The target is a bacterial phosphotyrosine protein phosphatase I domain-containing protein.

Target sequence: MNHLLFVCSQNRLRSPTAEHVFSAYRSVECMSAGTNNDAEVALSGELVEWADIIFVMEKAHRNKLSSKFKRHLAGKRVICLDIPDDYEYMQEELVQLLKTRVSRHVPDLAAGGLAVHPADMR

Starting nanobody sequence: EVQLVESGGGLVQPGGSLTLSCAASGFTISTYSEAWYRQAPGKKRELVAYIKITGRTIYMKSVKGRFTISRDNAKNSVYLQMNSLRAEDTAVYYCAARNMETPTTYWGQGTLVTVSS

Computed backbone of the complex, before any changes:
């Protein structure tokens, strides 16, 4: 099972939207966090280590991730989605953009189906 | 109004065990994800354990195998069972809850755990 970590600055809009959207898929486990120290859920070295694939929204987030957590990033896939800070939480355009861009990098995402019962997502 | 009230913190010897409780009011815990965070002096608040709405659990490496997060829907409460405690587990522990309908996280006031000889 792939562990997906979604990262933006404050963990309020883009990265929590991504976590919510992709938590519906049985084939992945999702968390989200922010690069800023005052983020809702701040990144930590242990959270970076937990991830198999890290999706950042902008190049600035990738730069902060690399500078703060270089030691934890060895061998990790870090992918920039190039999604600007122009969206509200769960805005439909943001949801579709996330689905399009994330699925390119998780080829078997839909193969496990969607979670239809809480117990099925364990 | 949403409230989270932690309890169960205290002084414990290395190798000991402690159970933290988090009583929720103003919402039903089964409709939220819940987590425990901790903050050691001079450090930022960091995730320890997470329980998703689905009941799936996530543990950070430093606590995996020693700590267990759980929910009791009948008591509307979340727990953290902490075993094999170490000095580096000393921190203020916070309960948090978030649902996916809003981007808001609700936090408790915290409970202090001290692991010392």
């Amino acid at each position: 099972m792939n562990h997906l970590l979604f990262v933006c600055s404050q963990n309020r809009l883009r990265s929590p939207t991504a976590e919510h959207v992709f938590s519906a898929y049985r084939s992945v486990e999702c968390m989200s966090a922010g690069t800023n120290n005052d983020a809702e859920v701040a990144l930590s070295g242990e959270l970076v280590e937990w991830a198999d694939i890290i999706f950042v929204m902008e190049k600035a987030h990738r730069n902060k991730l690399s500078s703060k957590f270089k030691r934890h990033l060895a061998g990790k896939r870090v992918i920039c989605l190039d999604i600007p800070d122009d969206y509200e939480y769960m805005q439909e355009e943001l949801v579709q953009l996330l689905k399009t861009r994330v699925s390119r990098h998780v080829p078997d995402l839909a193969a496990g189906g969607l979670a239809v019962h809480p117990a099925d997502m364990r | 109004e949403v409230q989270l009230v932690e309890s169960g913190g205290g002084l414990v010897q290395p190798g000991g065990s402690l159970t933290l409780s988090c009583a929720a009011s103003g919402f039903t815990i089964s409709t939220y994800s819940e987590a425990w965070y901790r903050q050691a002096p001079g450090k930022k608040r960091e995730l320890v354990a997470y329980i998703k709405i689905t009941g799936r659990t996530i543990y950070m490496k430093s606590v995996k195998g020693r700590f267990t997060i759980s929910r009791d829907n009948a008591k509307n409460s979340v727990y953290l069972q902490m075993n094999s405690l170490r000095a580096e587990d000393t921190a203020v522990y916070y309960c948090a809850a978030r649902n996916m309908e809003t981007p808001t996280t609700y936090w408790g006031q915290g409970t202090l755990v001290t692991v010392s000889s």

Every structure and binding effect described here is a computational prediction, not a measurement.

The first mutant makes two changes to the binder: I53->V in CDR2, where isoleucine grazes target P118, and P103->N in CDR3, where proline rests against target R12 and Y89. For predicted binding, the pair is highly beneficial, and this mutant becomes the reference. Binder V53 has no lasting contact, while N103 stays against target Y89 and hydrogen-bonds to the backbone of target R12. Binder E101 and W107 gain hydrogen bonds to target H20 and E40, respectively, as binder R98 and T105 each lose one. A better-seated CDR3 may be responsible, though neither change is tested alone.

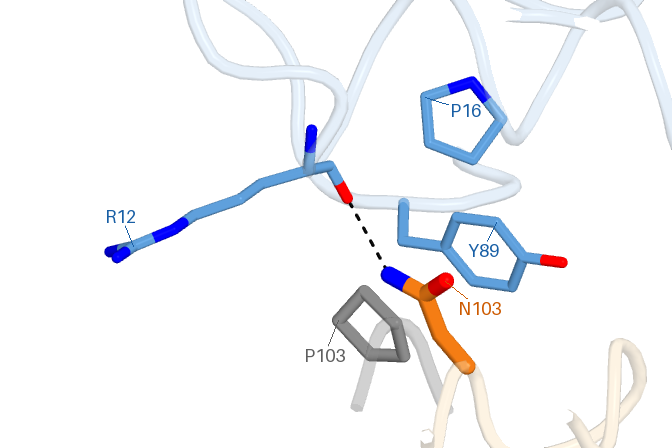
P103->N, with the old side chain gray, the new one orange, and target R12, P16 and Y89 blue. Dashes in these pictures mark polar contacts in a single prediction; the text counts only contacts that most of the models share.

N103->G removes that asparagine from target R12 and Y89, and T105->N replaces a CDR3 threonine that brushes target E40. Predicted affinity is preserved, and the reference stays. Glycine hardly reaches target Y89, while binder N105 lies against target E40. New hydrogen bonds from binder Y50 and R98 may offset the lost contacts.

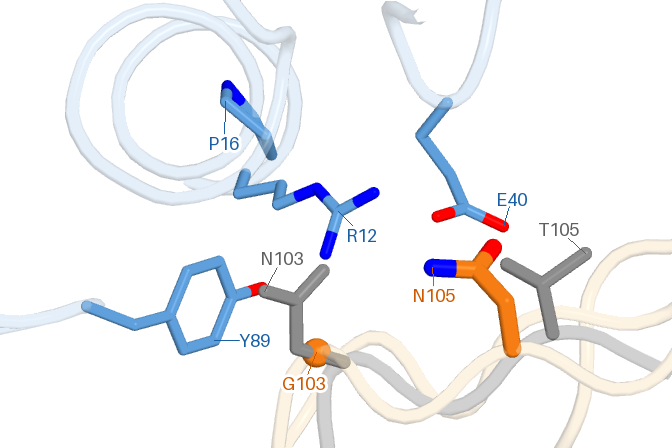
N103->G and T105->N with target R12, P16, E40 and Y89.

N103->H alters the same asparagine, alongside R98->L in CDR3, where arginine lightly touches target N11, P16, E19, S32 and V41. One would expect this mutant to bind far more weakly than the reference. The histidine meets target R12 and L13, the leucine skims target E40 and V41, and the binder shifts, losing framework contacts with target V41 and S44. Arginine's charge may help orient the loop, but either change could cause the shift.

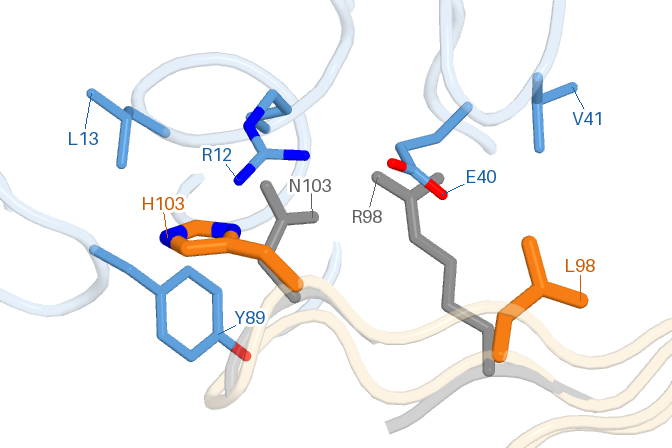
N103->H and R98->L with target R12, L13, E40, V41 and Y89, the old binder overlaid on the new pose.

K52->I replaces a CDR2 lysine that forms a salt bridge with target E19 and hydrogen bonds with target S23 and the C30 backbone. M100->I replaces a CDR3 methionine lying across target P16, E19 and H20. Together they leave a much weaker binder in the model. Binder I52 loses touch with the target, while I100 retains target H20 and a backbone bond to target Y89. Losing both lysine's charge and methionine's reach near target E19 is a plausible cause.

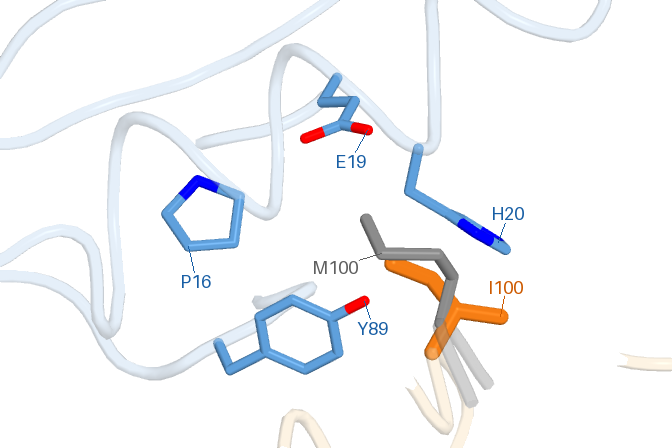
M100->I with target P16, E19, H20 and Y89.

E34->L in CDR1 and T102->K in CDR3 alter residues with no steady hold on the target. When they are applied, predicted binding strengthens, and this mutant becomes the reference. Neither new residue engages the target, and binder K52 loses its bonds to target E19 and C30, so the contacts do not explain the gain. A more positive binder may suit this glutamate-rich site.

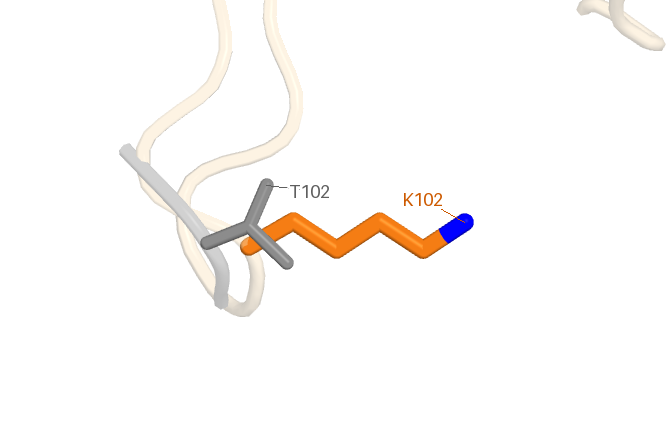
T102->K, with no target residue near enough to draw.

S33->M changes a CDR1 serine hydrogen-bonded to the backbone of target R122, and I58->F a CDR2 isoleucine nestled against target E29, M31 and W50. The combination is predicted to be very harmful. Methionine touches target R122 without the bond, and phenylalanine keeps target W50 but trades the other two neighbors for target H3. Binder K61 also loses its backbone bond to target E46. The ring may be too bulky here, though the lost serine bond could matter too.

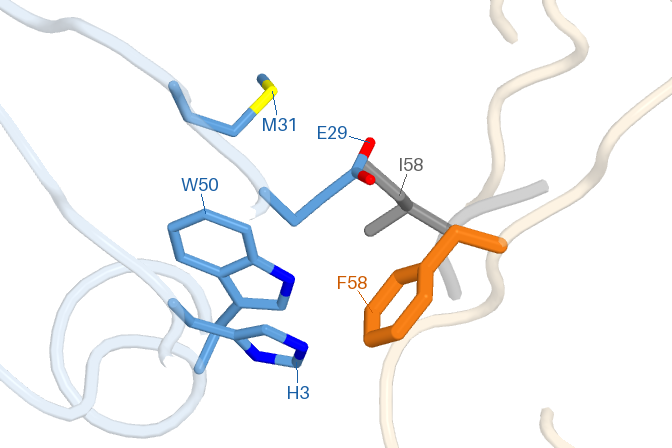
I58->F with target H3, E29, M31 and W50.

I58->R revisits that isoleucine, paired with M100->E, where methionine now lies against target E19, H20 and R122. Computed affinity falls steeply. No reliable bound structure emerges, so new contacts are unknown. Arginine may be poorly suited to the nonpolar patch at target M31 and W50, and glutamate could repel target E19.

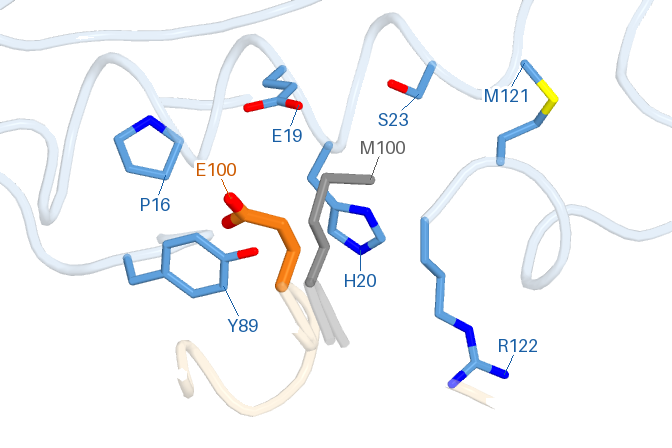
M100->E overlaid on the earlier pose, with target P16, E19, H20, S23, Y89, M121 and R122.

Y50->I replaces a CDR2 tyrosine resting on target M31, and N103->D the asparagine against target Y89. This mutant is expected to bind far less tightly than the reference. Isoleucine still reaches target M31, and aspartate forms a salt bridge with target R12 but sits near the like-charged target E40. The binder shifts and loses framework contacts with target V41, L43 and S44, which probably outweighs the new bridge.

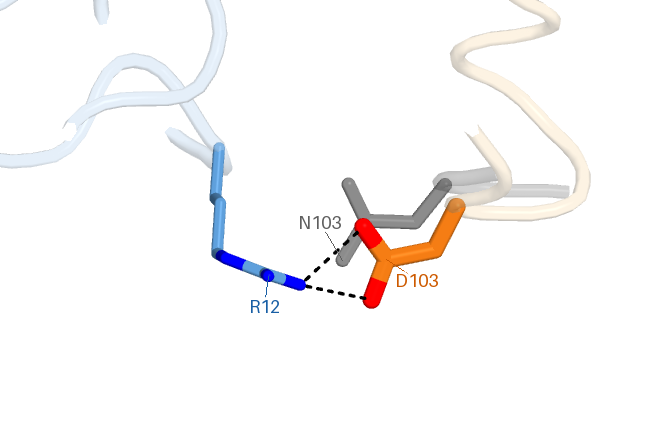
N103->D with target R12, the old binder overlaid on the new pose.

T31->Q alters a CDR1 residue that grazes target R122, while E101->Q alters a CDR3 glutamate that leans on that arginine and hydrogen-bonds to target H20. They leave an about equally good binder by prediction, and the reference stands. Both glutamines make only glancing contacts, suggesting that the glutamate's hydrogen bond is dispensable.

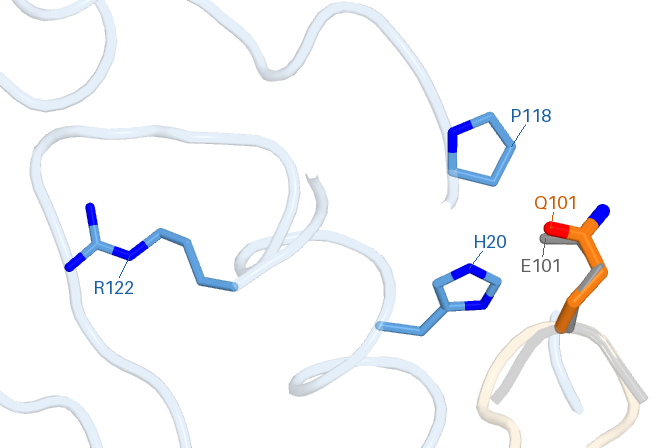
E101->Q with target H20, P118 and R122.

T54->Y changes a CDR2 threonine against target D120, and T105->R the threonine brushing target E40. Modelled binding persists essentially unchanged, so neither is kept. Tyrosine stays on target D120 and arginine makes a salt bridge with target E40, while binder I58 loses target M31. The bridge may be offset by that loss, or by the cost of stripping water from the charges.

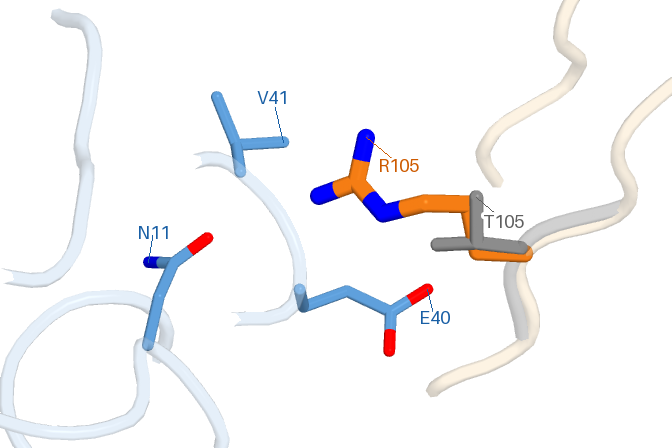
T105->R with target N11, E40 and V41.

M100->E and N103->D now come together, at the methionine on target E19, H20 and R122 and the asparagine on target Y89. For predicted binding they are severely harmful. The model cannot place the binder with confidence, but repulsion from target E19 and E40 would fit the earlier mutants carrying either acid.

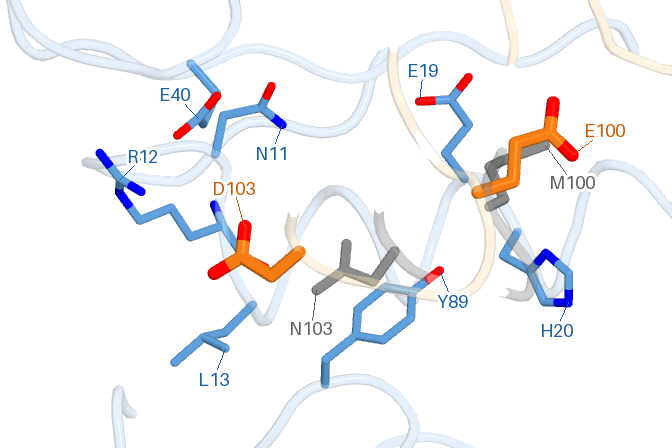
M100->E and N103->D with target N11, R12, L13, E19, H20, E40 and Y89.

M100->A and N103->Y replace the same two residues. Expected affinity drops sharply. Alanine keeps target H20 and the backbone bond to target Y89 but no longer reaches target E19 or R122. Tyrosine spreads over target R12, P16 and Y89 and hydrogen-bonds to the backbone of target N11. Either these additions cannot make up for methionine, or the ring carries its own cost.

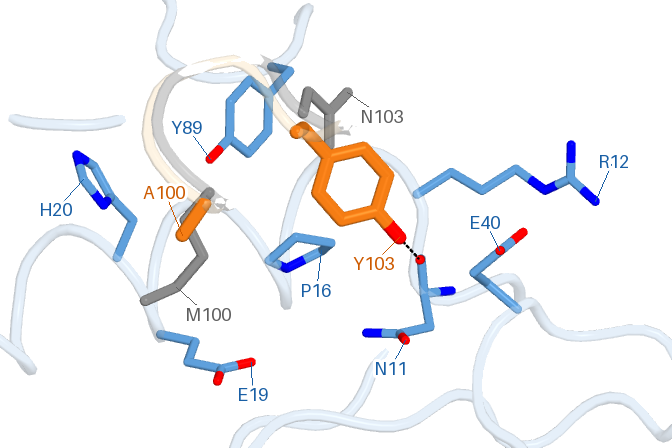
N103->Y and M100->A with target N11, R12, P16, E19, H20, E40 and Y89.

N103->S shortens the residue on target Y89, and T105->N again changes the one skimming target E40. One would expect weaker binding than the reference gives. Serine still touches target Y89 and asparagine settles against target E40, so the contacts offer no clear explanation.

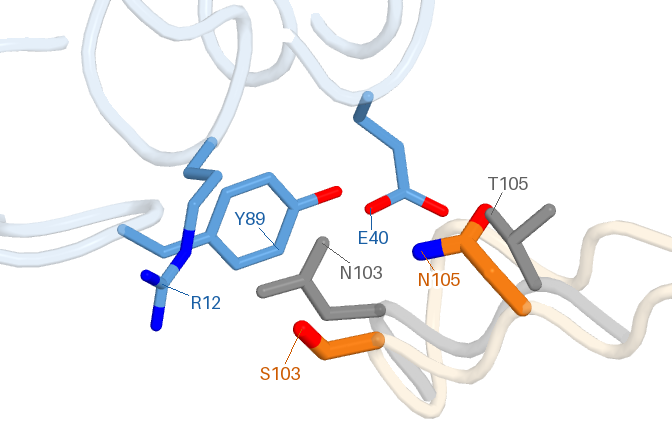
N103->S and T105->N with target R12, E40 and Y89.

Y50->E replaces the tyrosine on target M31, and E101->R the glutamate at target H20 and R122. The predicted result is a weaker binder. The new glutamate keeps target M31 but lies close to target E19, and the arginine makes only faint contacts, including with target R122. Binder K52 switches its salt bridge from target E29 to target E19. Like charges at either changed position could account for the decline.

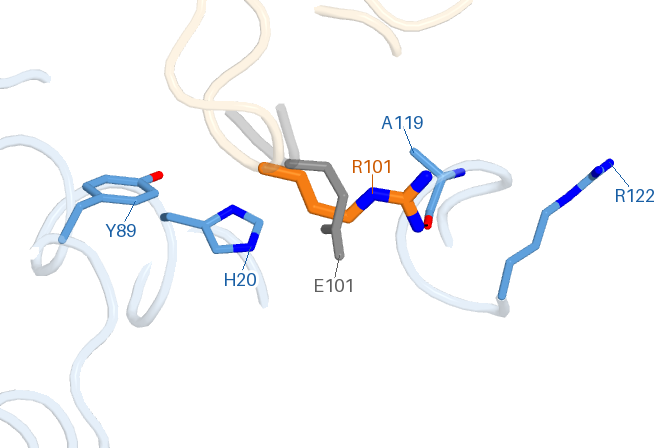
E101->R with target H20, Y89, A119 and R122.

T54->R alters the threonine on target D120, and R98->M the arginine that now just brushes target P16 and Y89. With both applied, modelled binding weakens greatly. No dependable complex is available to inspect. Both mutants lacking binder R98 fare badly, hinting that it matters more than its light contacts suggest.

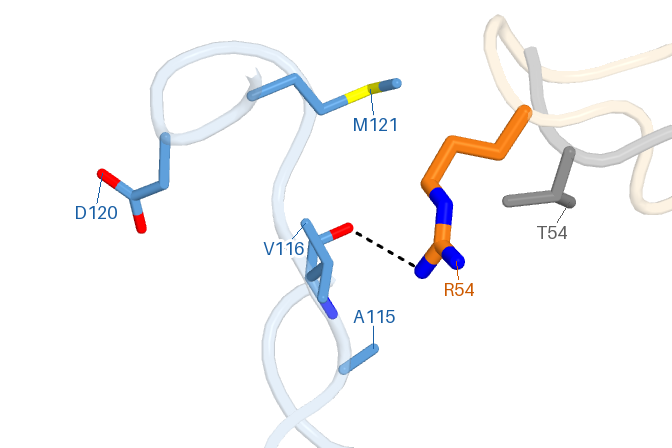
T54->R with target A115, V116, D120 and M121.

T54->H changes that threonine again, with R56->K at a CDR2 arginine salt-bridged to target E29. The pair is inconsequential for predicted binding, and the reference is unchanged. Histidine stays against target D120 and lysine maintains the bridge, so either positive side chain seems to serve at binder position 56.

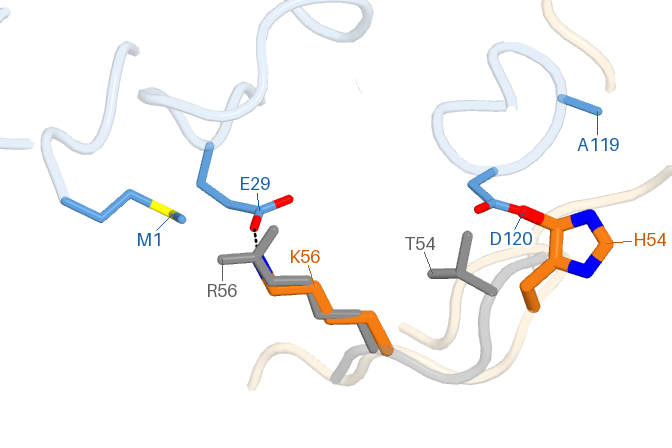
R56->K and T54->H with target M1, E29, A119 and D120.

N99->D replaces a CDR3 asparagine grazing target R122, and M100->V the methionine spanning target E19, H20 and R122. Predicted affinity falls a long way. Aspartate finds no stable partner, and valine, like alanine, holds only target H20 and the backbone bond to target Y89. Insufficient reach is again a likely factor, possibly compounded by the added negative charge.

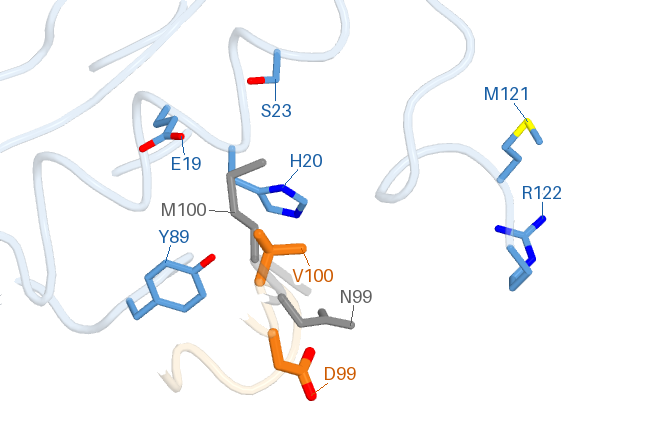
M100->V and N99->D with target E19, H20, S23, Y89, M121 and R122.

The best design overall carries E34->L, I53->V, T102->K and P103->N, and is predicted to bind far better than the start, in a confidently modelled complex.

Final sequence: EVQLVESGGGLVQPGGSLTLSCAASGFTISTYSLAWYRQAPGKKRELVAYIKVTGRTIYMKSVKGRFTISRDNAKNSVYLQMNSLRAEDTAVYYCAARNMEKNTTYWGQGTLVTVSS

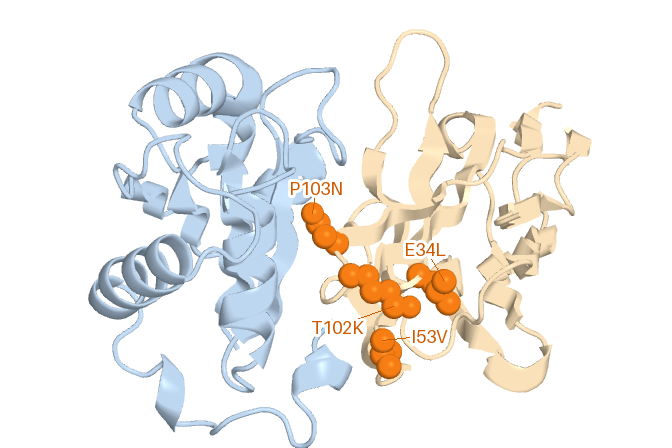
The final complex, with the target pale blue, the binder pale orange, and side chains that differ from the start as orange spheres.

The predictions favor a binder that combines nonpolar packing with positive charge facing the target's glutamates, though every preference is inferred from paired changes. In CDR3, they favor a long, flexible, uncharged methionine at 100 across target E19, H20 and R122, arginine at 98, and asparagine at 103 beside target Y89, with glycine tolerated there in one pairing. In CDR2, they favor tyrosine at 50 on target M31, isoleucine at 58 on target M31 and W50, and positive side chains at 52 and 56 near target E29. In CDR1, S33 supplies a hydrogen bond to the backbone of target R122.

The binder's framework, never varied here, carries much of the rest: Y37 meets target V41, M60 meets target L47 and W50, K61 and S62 bond to target E46, and W107 bonds to target E40. Binder positions 31, 54, 101 and 105 accept some substitutions without predicted gain. The predictions argue against acids at binder positions 50, 99, 100 and 103, short or branched residues at 100, phenylalanine or arginine at 58, and nonpolar replacements for K52 or R98.